# Editing a Minibinder for a HigA Antidote Protein

Let's begin with a phenylalanine. It sits near one end of a largely nonpolar helix in our target, a HigA-family addiction module antidote protein from Dyella, and all three helices of our 82-residue minibinder reach toward it.

Here is the target: MQLDNTAPLRDPGVVLRDDYLRPLAWSTRDLAQSSGVPAWLLRRIMKGAPLHAEEAFRLGVALRTSPFYWLALQARYDLWRFECELAQD

And here is the starting binder: MDDEVDEFIRLFRLLAEAFARVLETYPDRPDRIEDLAERKIEEMREALDLPEDGPEDEPFERSLDRLSDAIAAAAREIRRAR

Predicted structure:
């Protein structure tokens, strides 16, 4: 149903990389040092691994966002993925 | 001041609307959709328990309560129509 695709969503890892790290010219290592989230976990999140409450909190402090921003992005993306699964017979 | 809260309230309203639309589209599966919603809301409530300064946690708590209530109401309407 191409015409009903109302919200093309980026997963939170894509948002993190493209909207925060790239404009800041930060490496994954820079973010790990600033946030306290291990670099290996940040790399997994940017590859699509789910982002949970502890990471959302630490990213919020480091990037000056609400932790709920990251968790809401994750929930919206998960719902979209879930809806795509339901649409497949 | 509260610009973050206003944007967050808007994001949560869109999320509630997204869940409601999926419930309407797949009315045979309200339990699965509610299970997903509850898991995500619980993760957001966990973030409220993390150490954080500021008197502003209450707007986020109210927004989470409203989100939970909106999804539960939508699911109740779907079940009532059975």
């Amino acid at each position: 149903m191409q015409l009903d695709n109302t919200a093309p969503l980026r997963d939170p890892g894509v948002v993190l990389r493209d909207d925060y790290l790239r404009p800041l010219a930060w490496s994954t290592r820079d973010l790990a040092q600033s946030s306290g989230v291990p670099a290996w976990l940040l790399r997994r999140i940017m590859k699509g691994a789910p982002l949970h409450a502890e990471e959302a909190f630490r990213l919020g402090v480091a990037l000056r966002t609400s932790p709920f921003y990251w968790l809401a992005l994750q929930a919206r993306y998960d719902l979209w993925r879930f809806e795509c699964e339901l649409a497949q017979d | 001041m509260d610009d973050e809260v206003d944007e967050f309230i808007r994001l949560f309203r869109l999320l509630a609307e997204a869940f409601a639309r999926v419930l309407e589209t797949y009315p045979d599966r309200p339990d699965r959709i509610e299970d997903l919603a509850e898991r995500k809301i619980e993760e957001m409530r966990e973030a409220l328990d993390l150490p954080e300064d500021g008197p502003e946690d209450e707007p986020f708590e109210r927004s989470l309560d409203r989100l939970s209530d909106a999804i539960a109401a939508a699911a109740r309407e779907i079940r009532r129509a059975r």

That phenylalanine is target F68, surrounded by binder F8, M44, A47, L48 and F60. From there, the binder's first two helices follow the target helix past A72, A75 and L79 to F82, with a binder loop covering L86. Binder K40 forms a salt bridge with target D78, and binder E43 hydrogen-bonds to target H52.

Every structure you will hear about is predicted, and every change in binding is a model's judgment of that structure, with nothing measured. We compare each variant with the template, meaning the best design so far. All edits are to the binder.

## 1. A47W

We start with A47W, which ranks far worse. The alanine, on binder helix 2, rests against target F68, while the tryptophan variant has no reliable predicted pose. There is probably too little room here for so large a ring. We keep the starting design.

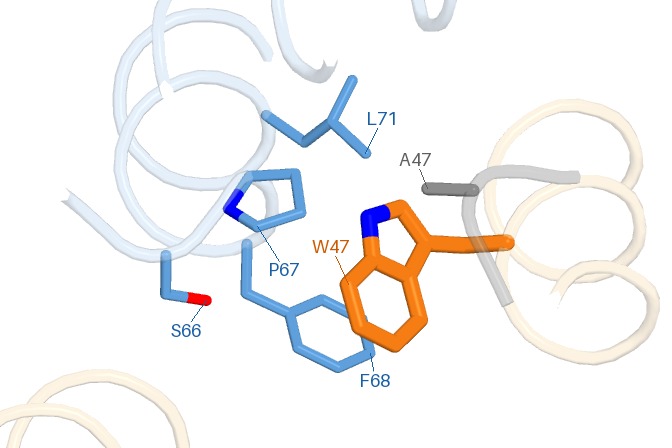
A47W near target P67, F68 and L71, with the old side chain gray, the new one orange and target residues blue. Only one of the repeated predictions is pictured each time, with dashes for its possible hydrogen bonds; the text follows the consensus of the predictions, so the two can differ.

## 2. L15I + F60W

With L15I + F60W, computed binding goes down sharply. In the template, L15 on helix 1 lies against target A75 and R76, and F60 on helix 3 meets target F68. The variant cannot be placed confidently. Isoleucine branches closer to the backbone and tryptophan adds bulk, so either could spoil the fit. Neither edit stays.

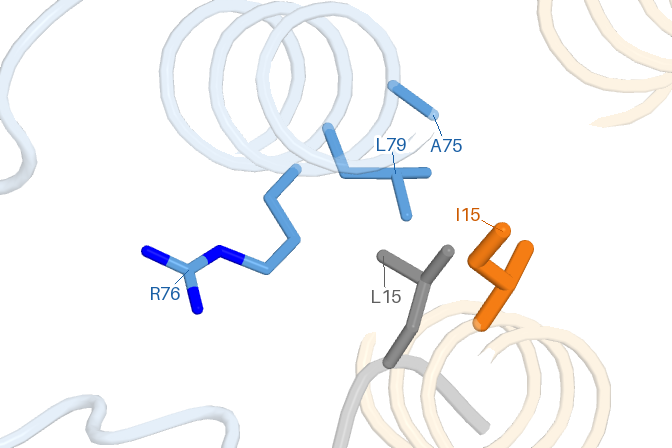
L15I beside target A75, R76 and L79.

## 3. R32Q

R32Q outperforms the template in silico. At this helix 2 position, arginine and glutamine both lean on target F82, and elsewhere binder A18 picks up target R76. A shorter, neutral side chain may sit more comfortably by the ring, though the contacts offer no clear explanation. This becomes our template.

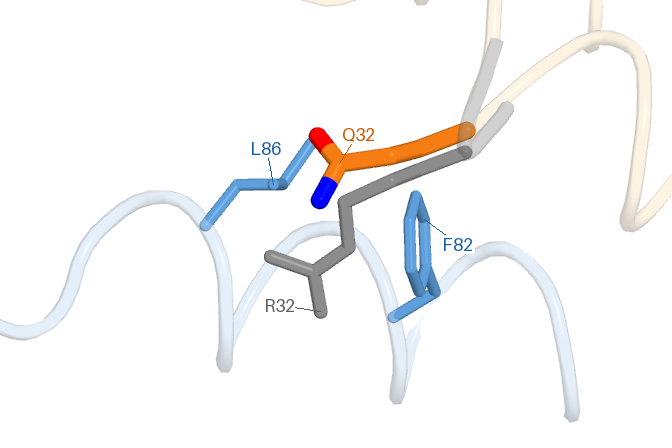
R32Q with target F82 and L86.

## 4. E43R

The calculation strongly disfavors E43R. The glutamate on helix 2 hydrogen-bonds to target H52 and the backbone of A53, and also touches L71. With arginine, no convincing complex emerges. Its extra length or positive charge may be a poor match for this corner, and we keep the glutamate.

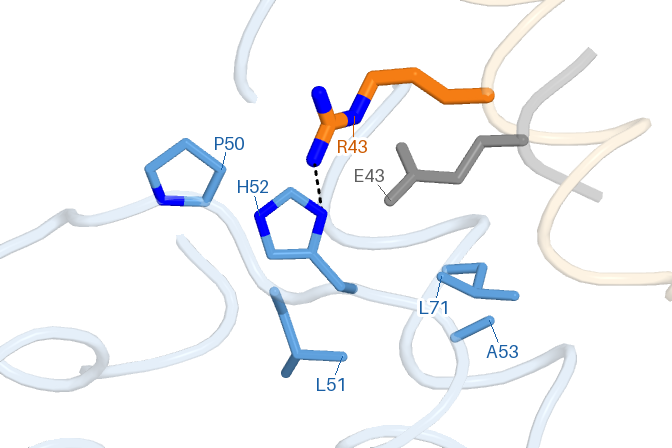
E43R among target H52, A53 and L71.

## 5. F60L

F60L ranks about level with the template. Phenylalanine only grazes target F68 from helix 3, and so does leucine. Binder M44 gains target A72, while binder A18 loses target R76. An aromatic ring appears dispensable at this marginal contact, but the template stays as it is.

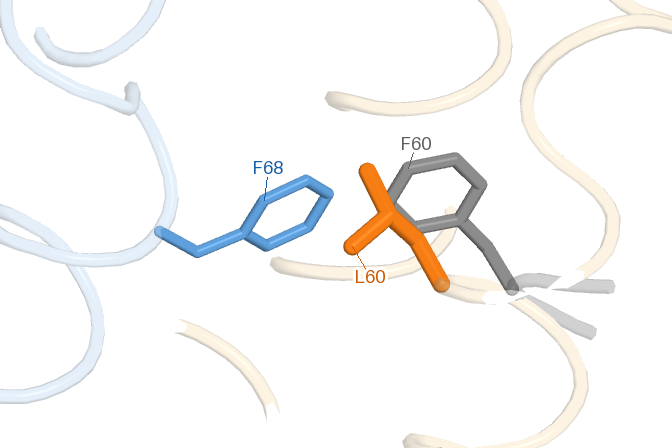
F60L next to target F68.

## 6. L11A

L11A is expected to be a much weaker binder. Leucine extends from helix 1 to sit against target A72, which alanine can hardly reach. Trimming the side chain probably leaves a gap where nonpolar surfaces met. The leucine stays.

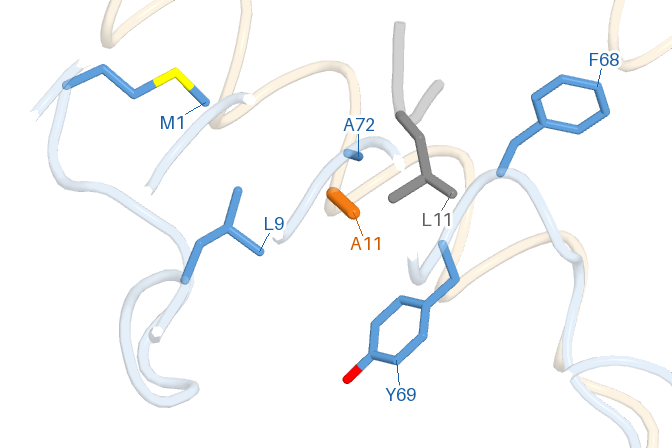
L11A facing target F68, Y69 and A72.

## 7. F8D + R82Q

Computed binding goes up with F8D + R82Q. On helix 1, the aspartate keeps the phenylalanine's contact with target F68 and adds a hydrogen bond to target S66. Binder F12 now reaches target F68 and binder M44 reaches target A72, although binder A47 loses F68.

A serine hydroxyl is a natural partner for aspartate, and the binder's last residue, 82, makes no lasting target contact in either form. That points toward F8D, but the edits are not tested separately. We carry both forward.

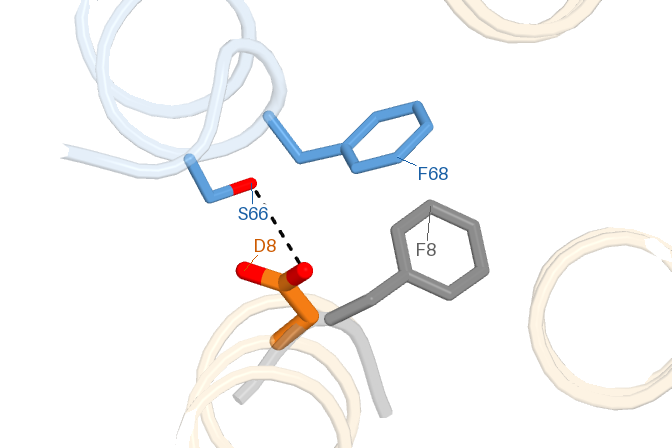
F8D beside target S66 and F68.

## 8. V22H

V22H underperforms by a wide margin in silico. Valine on helix 1 touches target L79, and histidine touches both L79 and F82. But look elsewhere: binder A18, M44 and L50 lose target R76, A72 and A53, respectively. The larger, more polar ring may shift the whole binder, so a local gain can mislead. We keep valine.

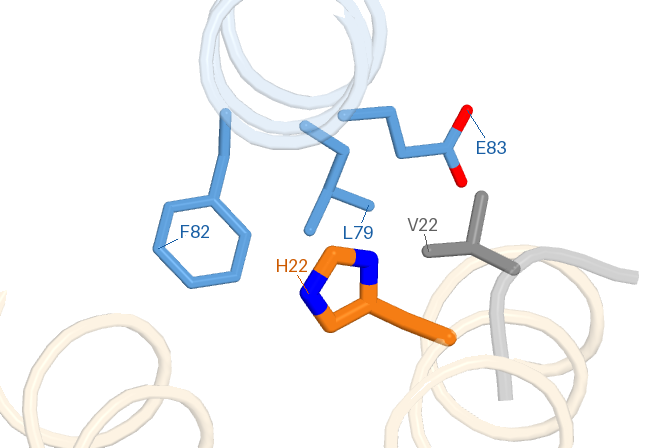
V22H with target L79, F82 and E83.

## 9. L11I + F19R

L11I + F19R ranks far below the template. Both positions are on helix 1, where L11 now contacts target L3 and Y69, and F19 covers target L79. The variant yields no trustworthy pose. Putting a charge against a leucine is a plausible cause, though the reshaped side chain at 11 may contribute. We drop both.

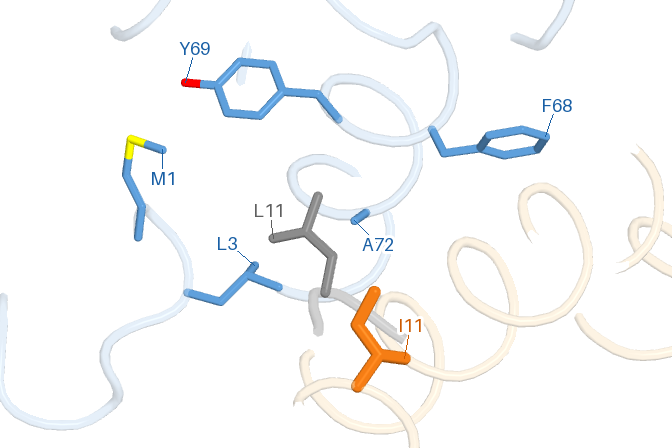
L11I, overlaid on the template's pose, near target L3, Y69 and A72.

## 10. R29G + L36F

For R29G + L36F, computed binding falls steeply. Glycine gives up the contact that the loop arginine makes with target L86. On helix 2, leucine touches target L79 and F82, whereas phenylalanine touches D78 and L79. Binder Q32 also loses target F82, and binder M44 loses target A72. Poorer coverage of F82 and L86 may explain the drop, with either edit responsible. The template stands.

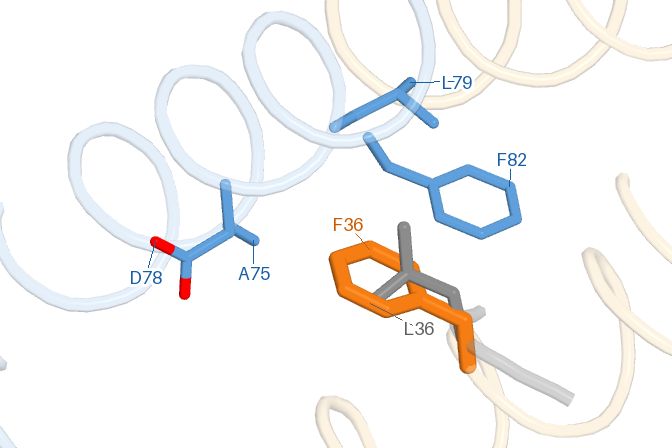
L36F against target D78, L79 and F82.

## 11. E43Q

E43Q leaves computed binding essentially unchanged. Glutamine rests on target L71, giving up the glutamate's hydrogen bonds to target H52 and A53. Binder L11 and L14 also lose target L3, and binder A18 loses target R76.

So those hydrogen bonds seem optional, and the arginine we saw earlier more likely suffers from its own size or charge. With nothing gained, E43 stays.

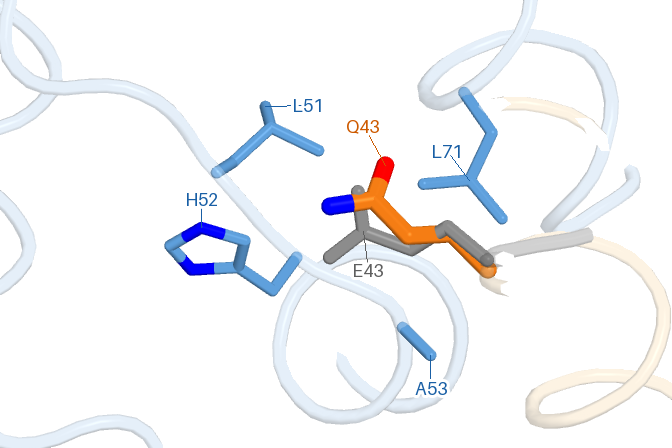
E43Q near target H52, A53 and L71.

## 12. L15R

L15R is heavily disfavored by the calculation. Leucine on helix 1 nestles against target A72, A75 and R76, and with arginine the model finds no dependable arrangement. We can infer two problems: a charge buried against alanines, and repulsion from the target's own arginine. We keep leucine.

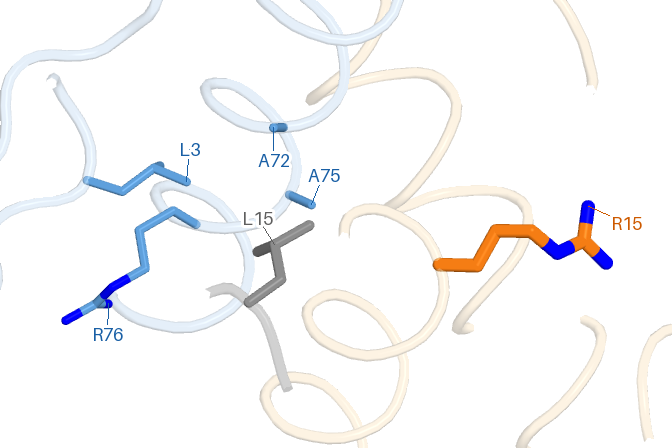
L15R, overlaid on the template's pose, beside target A72, A75 and R76.

## 13. A18L + S63G

A18L + S63G is expected to be a stronger binder. Alanine 18 on helix 1 already touches target R76, and leucine offers more surface to lie along that arginine's hydrocarbon stem. Position 63, on helix 3, has no persistent target contact before or after.

Meanwhile binder A47 gains target P67, and binder L15 and L50 lose target R76 and A53, respectively. The leucine is the likelier contributor, but we cannot separate the two edits. Both enter the template.

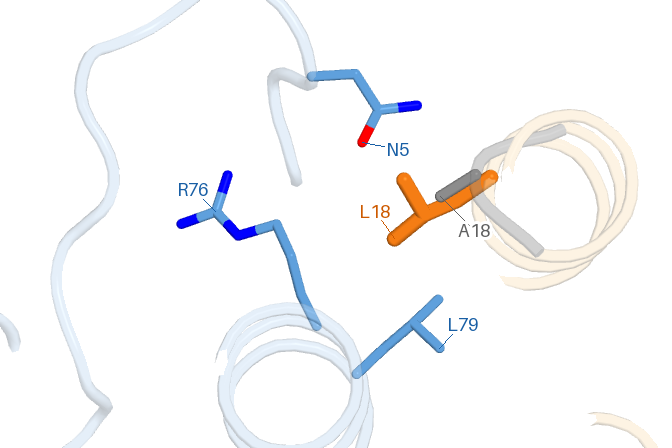
A18L with target N5, R76 and L79.

## 14. E7D + E46N

E7D + E46N ranks worse. On helix 1, E7 has no regular target partner, and aspartate just brushes target M1. On helix 2, position 46 skims target A53 either way. Binder A47 loses target P67. These small shifts explain little, though both new residues generally support helices less well than glutamate. We take neither.

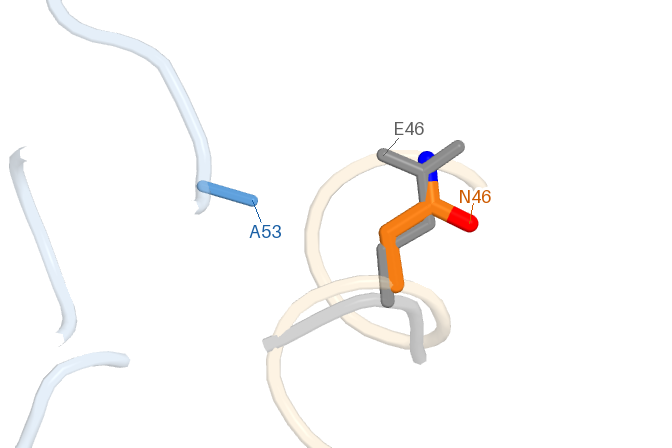
E46N next to target A53.

## 15. L11Q + Y26F

In silico, L11Q + Y26F underperforms badly. Glutamine gives up the leucine's contact with target Y69 and only skirts A72 and R76. In the binder loop, phenylalanine retains the tyrosine's contacts with target E83 and L86 and adds A87.

Binder E4 gains a hydrogen bond to the backbone of target S66, and binder I33 reaches target L86, while binder A47 loses target P67. Recalling L11A, we can suspect the missing leucine, although Y26F is never tested alone. The template is unchanged.

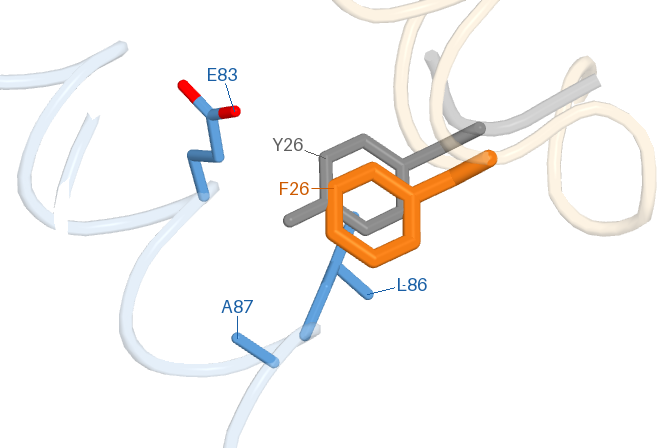
Y26F beside target E83, L86 and A87.

## 16. E7S + F19L

Computed binding drops a long way with E7S + F19L. On helix 1, E7 has no steady partner, while F19 lies on target L79. The variant has no well-defined pose. Leucine may be too small to replace the ring, or serine may weaken the helix. We retain both original residues.

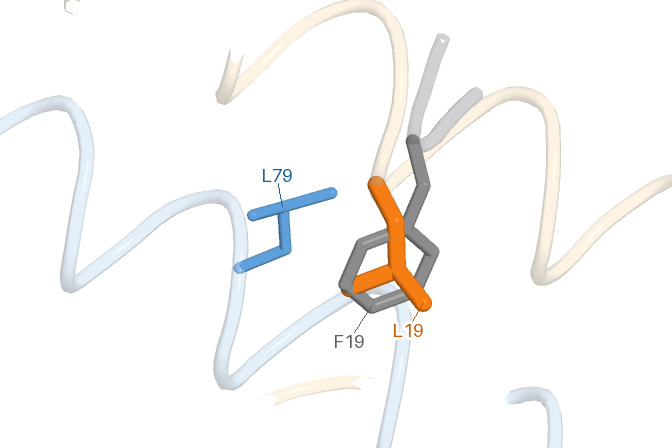
F19L, overlaid on the template's pose, against target L79.

## 17. M44H

M44H ranks much worse. Methionine reaches from helix 2 into a nonpolar patch formed by target F68, L71 and A72. With histidine, the complex is no longer confidently predicted. A rigid, polar ring probably cannot fill that space as a flexible methionine does, so M44 stays.

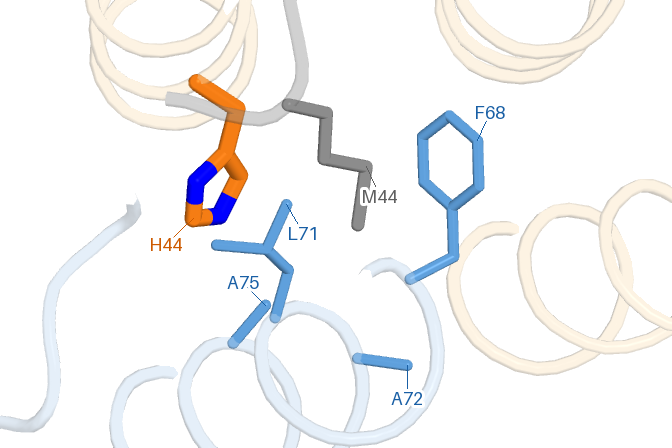
M44H among target F68, L71, A72 and A75.

## 18. M44N

M44N is predicted to be a far weaker binder. The methionine's fit against target F68, L71 and A72 gives way to an uncertain pose. Asparagine is smaller than histidine, so bulk alone is an unlikely explanation for both results. Their shared polarity is a better candidate. Again we keep methionine.

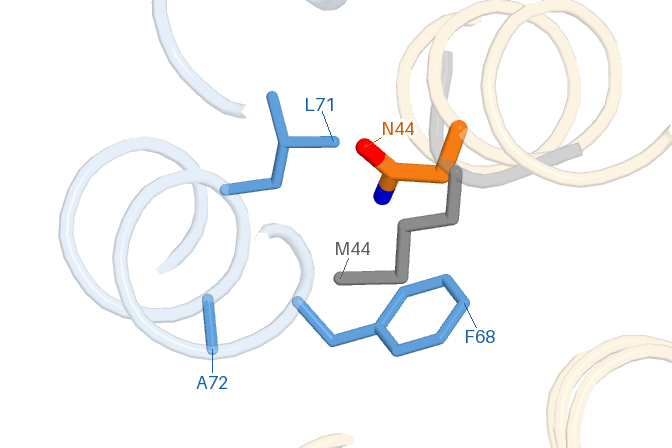
M44N, overlaid on the template's pose, facing target F68, L71 and A72.

## 19. R29M + L36Q

The calculation strongly disfavors R29M + L36Q. In the template, the loop residue R29 meets target L86, and L36 on helix 2 spans target D78, L79 and F82. No credible pose is found for the variant. An amide may suit that mostly nonpolar patch poorly, but both variants that edit 36 also edit 29, so the cause remains open. Neither edit is kept.

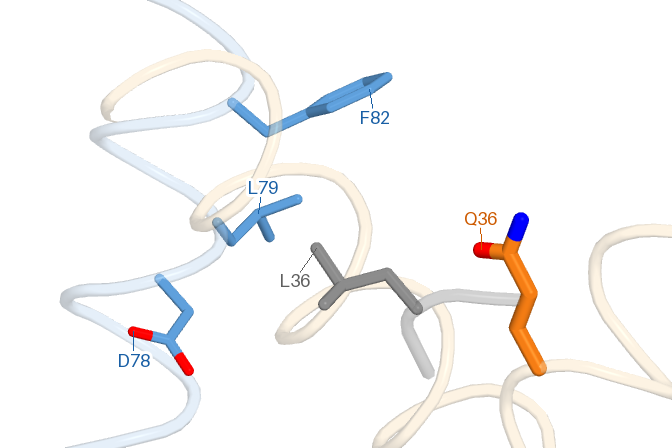
L36Q, overlaid on the template's pose, near target D78, L79 and F82.

## What this target wants

Our best design is variant 13, carrying F8D + A18L + R32Q + S63G + R82Q. It ranks far better than the start, and its interface is predicted with confidence.

Here is its sequence: MDDEVDEDIRLFRLLAELFARVLETYPDRPDQIEDLAERKIEEMREALDLPEDGPEDEPFERGLDRLSDAIAAAAREIRRAQ

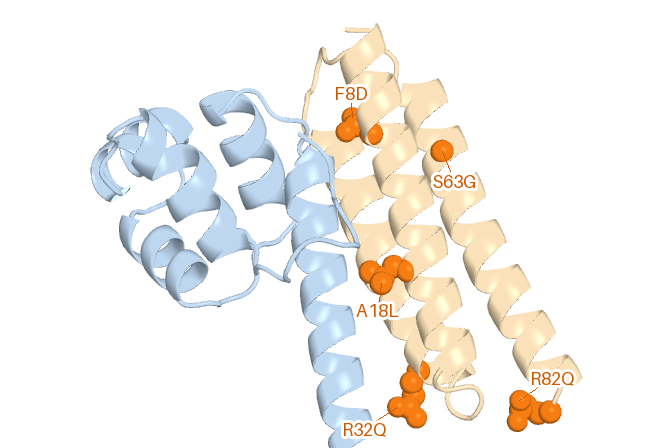
The final complex, with the target pale blue, the binder pale orange and side chains that differ from the start as orange spheres.

The predictions favor a closely fitted nonpolar strip along the target helix. The clearest cases are binder M44 against target F68, L71 and A72, binder L11 by target Y69 and A72, and binder L15 by target A72. They also favor keeping binder A47 small beside target P67, and binder V22 compact against target L79. Paired edits suggest, less firmly, keeping binder F19 and L36 around target L79 and F82, and binder R29 on target L86.

Around that strip, the favored design offers an aspartate at 8 to target S66, a leucine at 18 to target R76 and a neutral glutamine at 32 to target F82, with only the last tested alone. The salt bridge from binder K40 to target D78 is present but never probed. There appears to be latitude for leucine at binder 60 and glutamine at binder 43.

Finally, the predictions argue against polar side chains at binder 44, arginine at 15 or 43, shrinking 11 to alanine, and bulky rings at 22 or 47.